Q: The target is a KTSC domain-containing protein from Clostridia, possibly just one domain of it: MNILTSPVHTSPNPTPIQAINWKSNSLTITCHSGKVIEFCPVSFFEYMEISKAITLNEVLMYNPLLINRIK

The starting design is an 84-residue minibinder: MARLRRWIRRLARRLRRFAPDFRLELVSASRTRIVLRASADGDEITIIIRNEDGNDPNDPDLDIAYVALRLFILARRAARRAAQ

Backbone model:
Amino acid sequence: MNILTSPVHTSPNPTPIQAINWKSNSLTITCHSGKVIEFCPVSFFEYMEISKAITLNEVLMYNPLLINRIK
Amino acid sequence: MARLRRWIRRLARRLRRFAPDFRLELVSASRTRIVLRASADGDEITIIIRNEDGNDPNDPDLDIAYVALRLFILARRAARRAAQ
């Protein structure tokens, strides 16, 4: 599964993720398909950690396999 | 409904590799909205999955939930260790 994201800058292609947003302890992932996945509660620190791991550069170079390496 | 329950069981099984007490519970489900409650290590998180066109467990977007939950468990564990 290829995940591409930019918390500050969204990419229209080629990943399923359109945007990641955090507000009021709620993390929202919006996908190009129209699917929205919301997690609550998520602290600001947790949001930053998750967002970094999903960022465009890390997702493009290190898909879910990289995330398994970080264990 | 059977596909959704299978997906939830598979997701929970994968996450129990990292948190053996991980539980994932279906709170509610409709054609466009699925609400799950996950718990591990004494913490709880609610997951809401919305899609106007309907949810499908084979939809690759749902693997994002697995990645986010795994990272969330790891982040909360790091925070707990720092607080000790």

Where do they meet?

A: The binder's third strand pairs with the target strand carrying Val36, Glu38 and Cys40. Its second helix covers target Phe39 and reaches the target helix around Glu46 and Ile50, while several binder residues gather at target Lys35. All structures and outcomes here are a model's predictions, plausible but unverified by measurement.

Q: The first trial is T46P, where binder Thr46 shares a backbone hydrogen bond with target Cys40. True or false: this variant would outperform the starting design.

A: False, it is predicted to underperform badly, and the model cannot place it reliably. Proline has no amide hydrogen and restricts the backbone, so it probably disrupts the strand pairing. The start remains the working design, which changes only when a variant beats it.

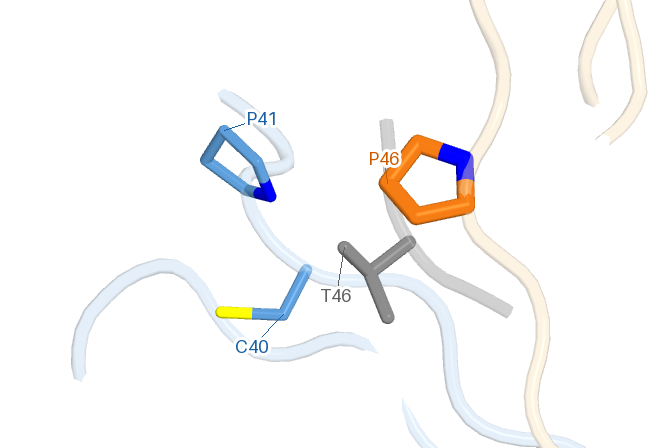
T46P beside target Cys40 and Pro41, with the old side chain gray, the new one orange and target residues blue. The close-ups each come from a single predicted structure, whose polar contacts are dashed; the text goes by what most predictions agree on, which may be fewer bonds.

Q: Binder Leu71 rests on target Ala53, and binder Arg76 forms a salt bridge with target Glu46 and a hydrogen bond to the target's Pro41 backbone. Does L71F/R76H gain or lose affinity?

A: Neither; predicted affinity is about the same. Phe71 extends to target Ile54 and Asn57, while His76 makes only a hydrogen bond to target Glu46. Added packing may offset the lost salt bridge, or neither may matter much.

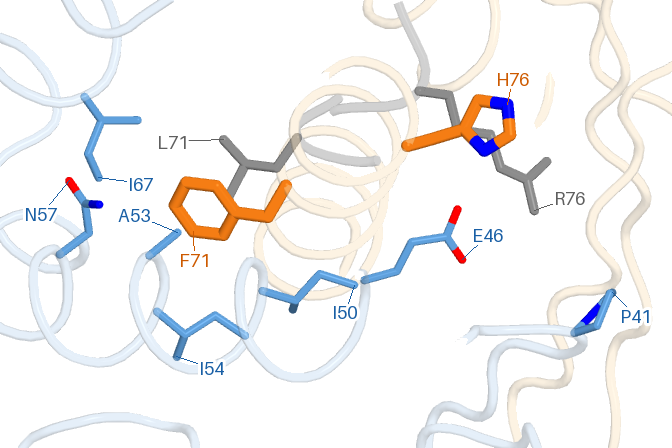
L71F/R76H with target residues including Pro41, Glu46, Ala53, Ile54 and Asn57.

Q: Back at binder Thr46, paired with target Cys40, is T46W an upgrade?

A: No, more of a predicted sidegrade. Trp46 keeps the backbone hydrogen bond. Together with the proline result, this suggests that the position needs a backbone able to pair, with considerable freedom in side-chain size.

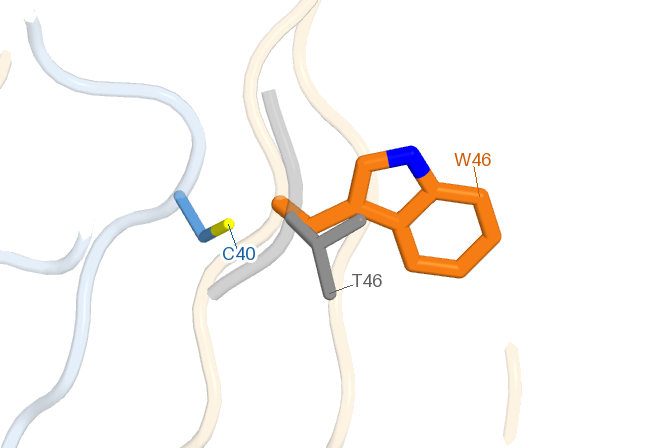
T46W beside target Cys40.

Q: Asn51, in a binder loop, lies against target Lys35. Before I put N51D on the order sheet, does it hurt binding?

A: No, it is predicted to help. Asp51 keeps the contact and adds a salt bridge to that lysine. The two side chains are nearly the same shape, so the negative charge is the likely benefit. N51D joins the working design.

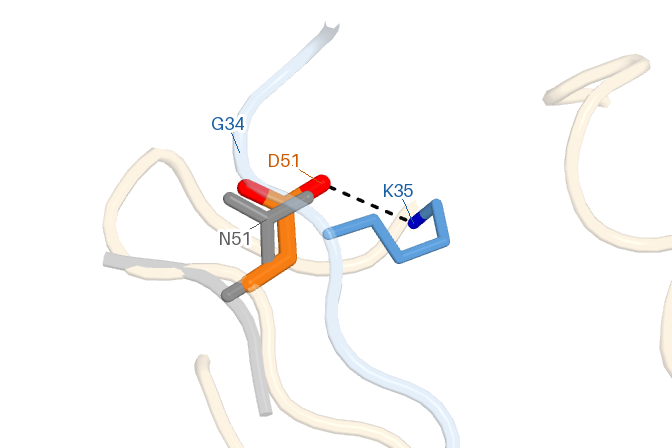
N51D with target Gly34 and Lys35.

Q: Binder Leu71 now touches target Ile50, Ala53 and Ile54. True or false: L71I would outperform the working design.

A: False, the two are expected to tie. Ile71 holds on to target Ile50 and Ala53 but lets go of Ile54, a contact that appears dispensable.

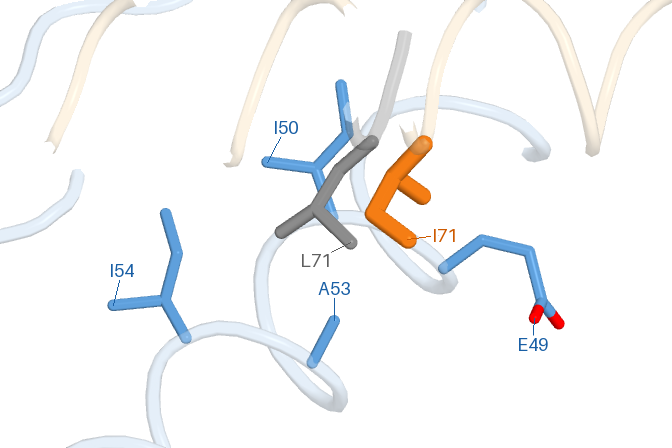
L71I with target Glu49, Ile50, Ala53 and Ile54.

Q: Binder Ile48 both leans on target Glu38 and pairs with its backbone. Tell me whether I48H gains or loses affinity.

A: Neither, according to the model. His48 gives up the packing but keeps the backbone hydrogen bond, which is probably this strand position's main contribution.

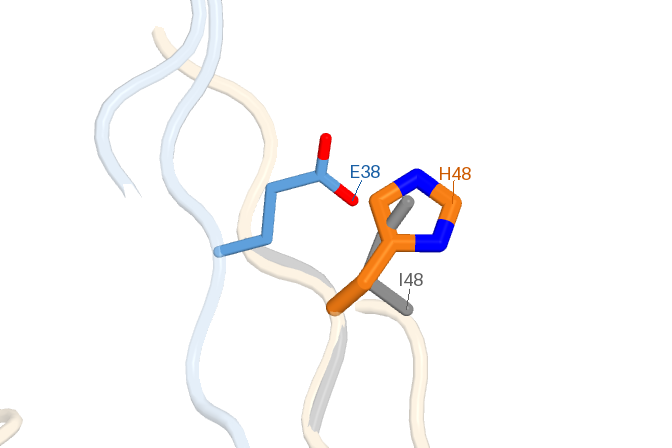
I48H beside target Glu38.

Q: I48H/L71V alters both the strand residue against target Glu38 and the helix residue against target Ile50, Ala53 and Ile54. Is it an upgrade?

A: No, a computed sidegrade. His48 still pairs through its backbone, and the shorter Val71 meets target Glu49 and Ile50. Binder Phe72 picks up target Glu46, while binder Ile64 leaves target Pro16. Position 71 seems to accept hydrophobic side chains of different sizes.

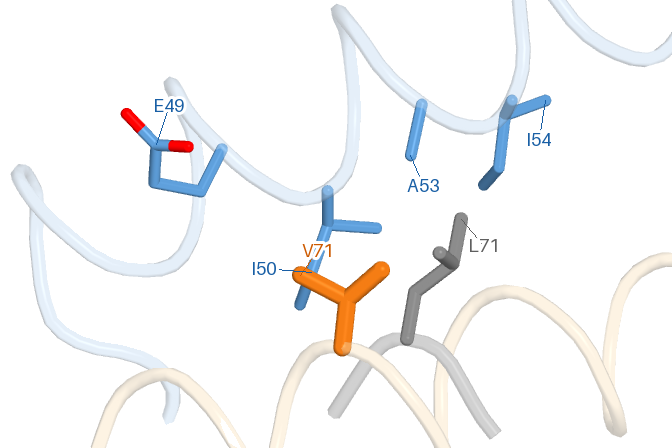
L71V with target Glu49, Ile50, Ala53 and Ile54.

Q: Leu69, on the binder's second helix, sits against target Phe39. If I order L69M, does binding suffer?

A: No, the prediction is essentially neutral. Met69 only grazes the ring. Other binder residues also cover it, which may explain the tolerance.

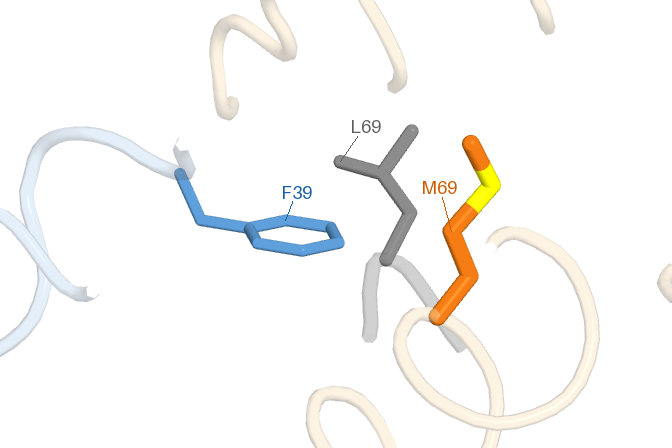
L69M beside target Phe39.

Q: Binder Glu44 hardly reaches target Pro41, whereas binder Ile64 nestles among target Pro16, Ile17, Ile29 and Ile37. True or false: E44M/I64F would outperform the working design.

A: False, it is predicted to underperform. Met44 stays peripheral, but Phe64 leaves target Pro16 and Ile17 and spreads toward Cys31 and Lys35. Despite new contacts elsewhere, binder Asn55 loses its hydrogen bond to that lysine and binder Asp59 its salt bridge. The ring may crowd this polar cluster, although neither replacement is tested alone.

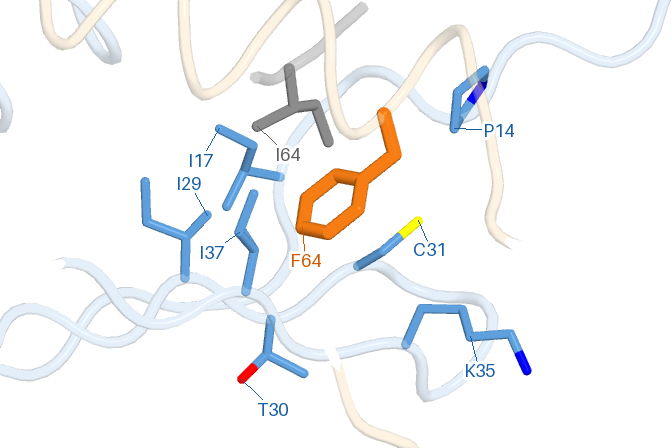
I64F with target residues including Ile17, Ile29, Cys31, Lys35 and Ile37.

Q: In the binder's second helix, Pro60 has no lasting target contact and Phe72 rests on target Ile50. Does P60D/F72W gain or lose affinity?

A: It gains predicted affinity, and both replacements are carried forward. Asp60 meets target Pro16, while Trp72 only brushes target Pro41, Val42, Glu46 and Ile50. Around target Lys35, binder Asp56 and Pro57 make contact and Asp61 gains a salt bridge, as Asn55 and Asp59 let go. These mixed changes don't reveal which replacement helps.

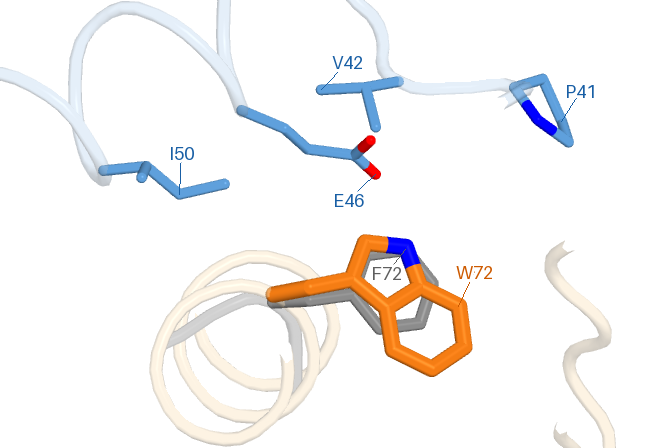
F72W with target Pro41, Val42, Glu46 and Ile50.

Q: Glu52 sits in a binder loop without consistently touching the target. Is E52P an upgrade?

A: No, the model makes it a sidegrade. Pro52 skims target Gly34, and binder Pro57 slips off target Lys35. Proline is probably tolerated here because it lies beyond the paired strand.

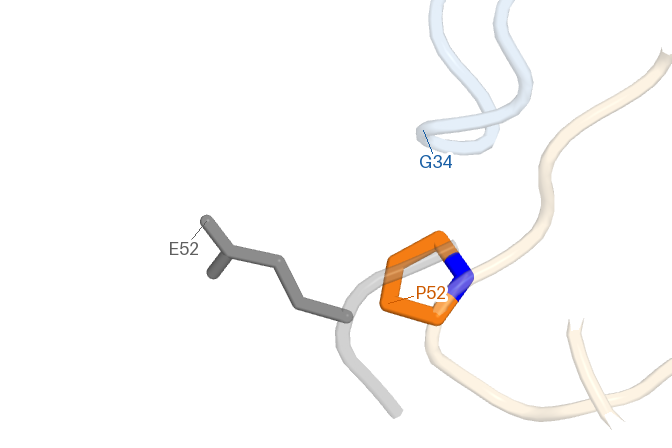
E52P beside target Gly34.

Q: Binder Ala65 only just reaches target Phe39 from the helix. Before I order A65L, does it hurt binding?

A: No, it is expected to be neutral. Leu65 settles against target Ile37 and Phe39, and the helix gains contacts farther along. However, binder Asp56 and Pro57 leave target Lys35, and binder Asp60 leaves target Pro16, so gains and losses may cancel.

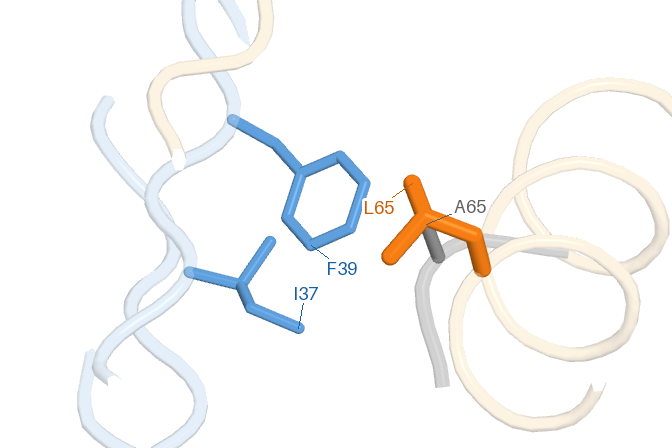
A65L with target Ile37 and Phe39.

Q: Binder Ile47 lies on target Phe39, and binder Asp61 has a hydrogen bond to target Ser33 and a salt bridge to Lys35. True or false: I47A/D61K would outperform the working design.

A: False, it is predicted to do far worse, and the binder shifts position. Ala47 and Lys61 still touch target Phe39 and Lys35 respectively, but both polar links disappear. Repulsion between the lysines and thinner cover over the ring are both plausible causes, which this trial cannot separate.

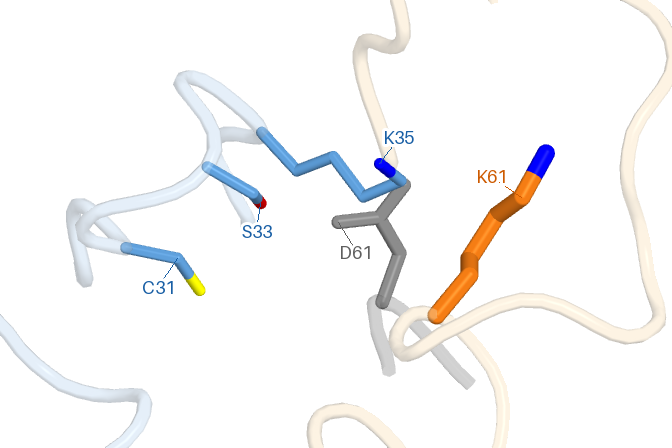
D61K with target Cys31, Ser33 and Lys35.

Q: Binder Arg50 pairs with the backbone of target Val36 and forms a salt bridge with target Glu38. Tell me whether R50I gains or loses affinity.

A: Neither; modelled affinity hardly moves. The isoleucine preserves the backbone bond without the salt bridge. That charge pair apparently adds little, perhaps because water competes for it.

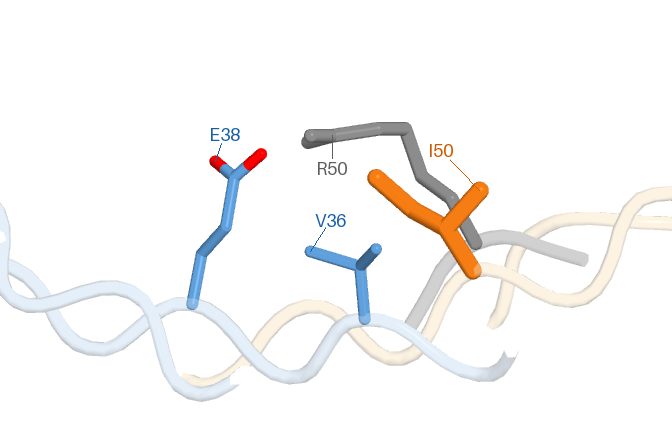
R50I with target Val36 and Glu38.

Q: Binder Leu71 still touches target Ile50, Ala53 and Ile54, while Ala79, farther along the binder helix, has no regular partner. Is L71A/A79E an upgrade?

A: Yes, a predicted upgrade, and both enter the working design. Ala71 retains only target Ile50, while binder Val67 takes up target Ala53 and Ile54. Glu79 hydrogen-bonds to target Ser43 and lies against Phe45 and Glu46, despite the latter's like charge. The alanine may let the helices settle together, and the glutamate may extend the interface, but their separate effects are unknown.

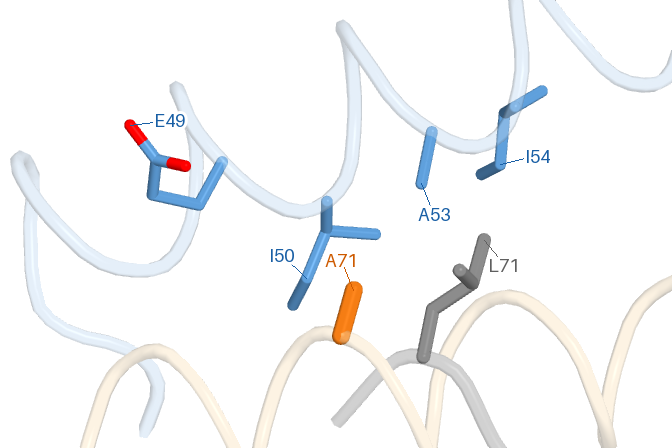
L71A with target Glu49, Ile50, Ala53 and Ile54.

Q: A68S/E79D changes binder Ala68, against target Phe39, and shortens that glutamate beside target Ser43, Phe45 and Glu46. Before it goes on the order sheet, does it hurt binding?

A: No, it is computed to be about neutral. Ser68 stays on the ring. Asp79 keeps only target Phe45, suggesting that the hydrogen bond to target Ser43 is not essential.

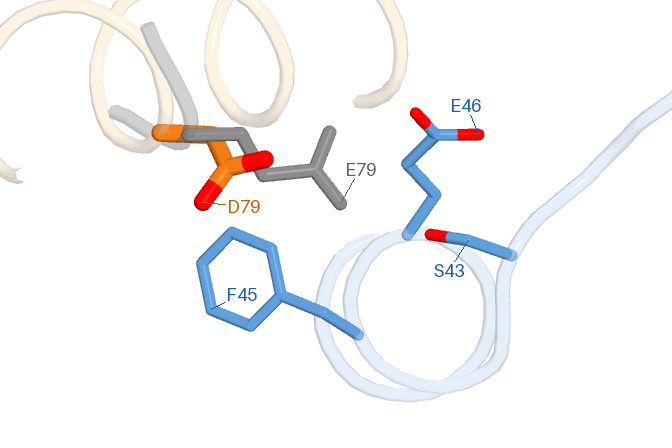
E79D with target Ser43, Phe45 and Glu46.

Q: Binder Arg50 engages target Val36 and Glu38, and binder Asp60 now only grazes target Pro16. True or false: R50K/D60S would outperform the working design.

A: False, a tie is predicted. Lys50 reproduces the backbone bond and salt bridge, and Ser60 remains marginal. Position 60 therefore seems not to need a negative charge.

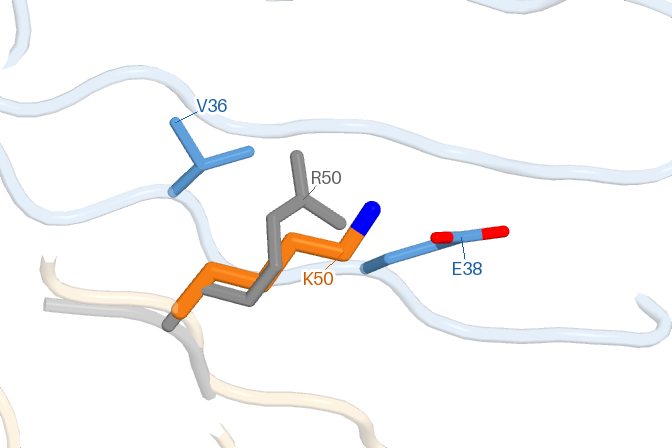
R50K with target Val36 and Glu38.

Q: Binder Glu44 scarcely meets target Pro41, and binder Ala75 sits against target Phe45, Glu46 and Glu49. Does E44Y/A75Y gain or lose affinity?

A: Neither, in the prediction. Each tyrosine has the same partners as the residue it replaces. Binder Asp61 and Ile64 gain target Ile37, but binder Trp72 and Arg76 lose packing on the target helix, so the added bulk seems merely to redistribute contacts.

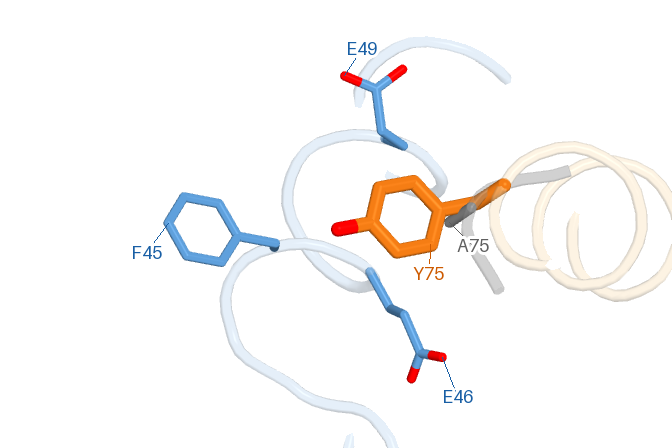
A75Y with target Phe45, Glu46 and Glu49.

Q: Which design comes out best overall?

A: The one carrying N51D/P60D/L71A/F72W/A79E. It ranks far above the start in the predictions, and its interface is modelled with confidence: MARLRRWIRRLARRLRRFAPDFRLELVSASRTRIVLRASADGDEITIIIRDEDGNDPNDDDLDIAYVALRAWILARRAERRAAQ

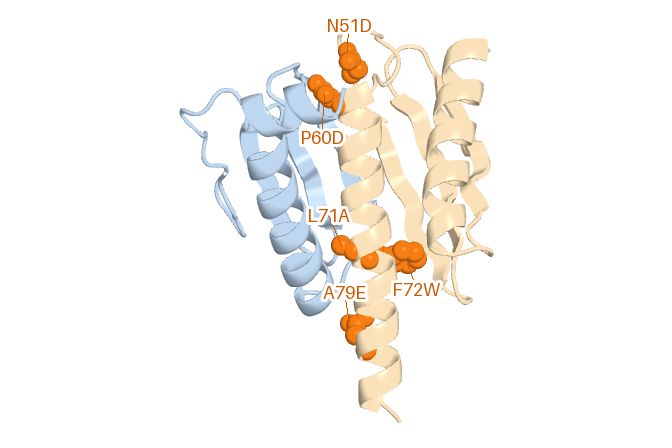
The final complex, with the target pale blue, the binder pale orange and side chains that differ from the start as orange spheres.

Q: So what does this target want from a binder?

A: The predictions favor an intact strand, with binder positions 46, 48 and 50 pairing to target Cys40, Glu38 and Val36. Their side chains can vary, but proline at 46 is strongly disfavored. Hydrophobic binder residues Ile45, Ile47, Ala68 and Leu69 surround target Phe39, and binder Ile49 covers target Ile37.

They also favor negative charge around target Lys35, most clearly from binder Asp51 and probably from Asp61. Along the binder helix, the preferred combination has Ile64 and Val67 for packing, a small residue at 71, tryptophan at 72 and an acidic residue at 79, though the evidence comes from paired replacements. With the same caution, they argue against phenylalanine at binder position 64, lysine at 61 and alanine at 47. Extra bulk at 65 or 75 brings no predicted benefit in the variants tried.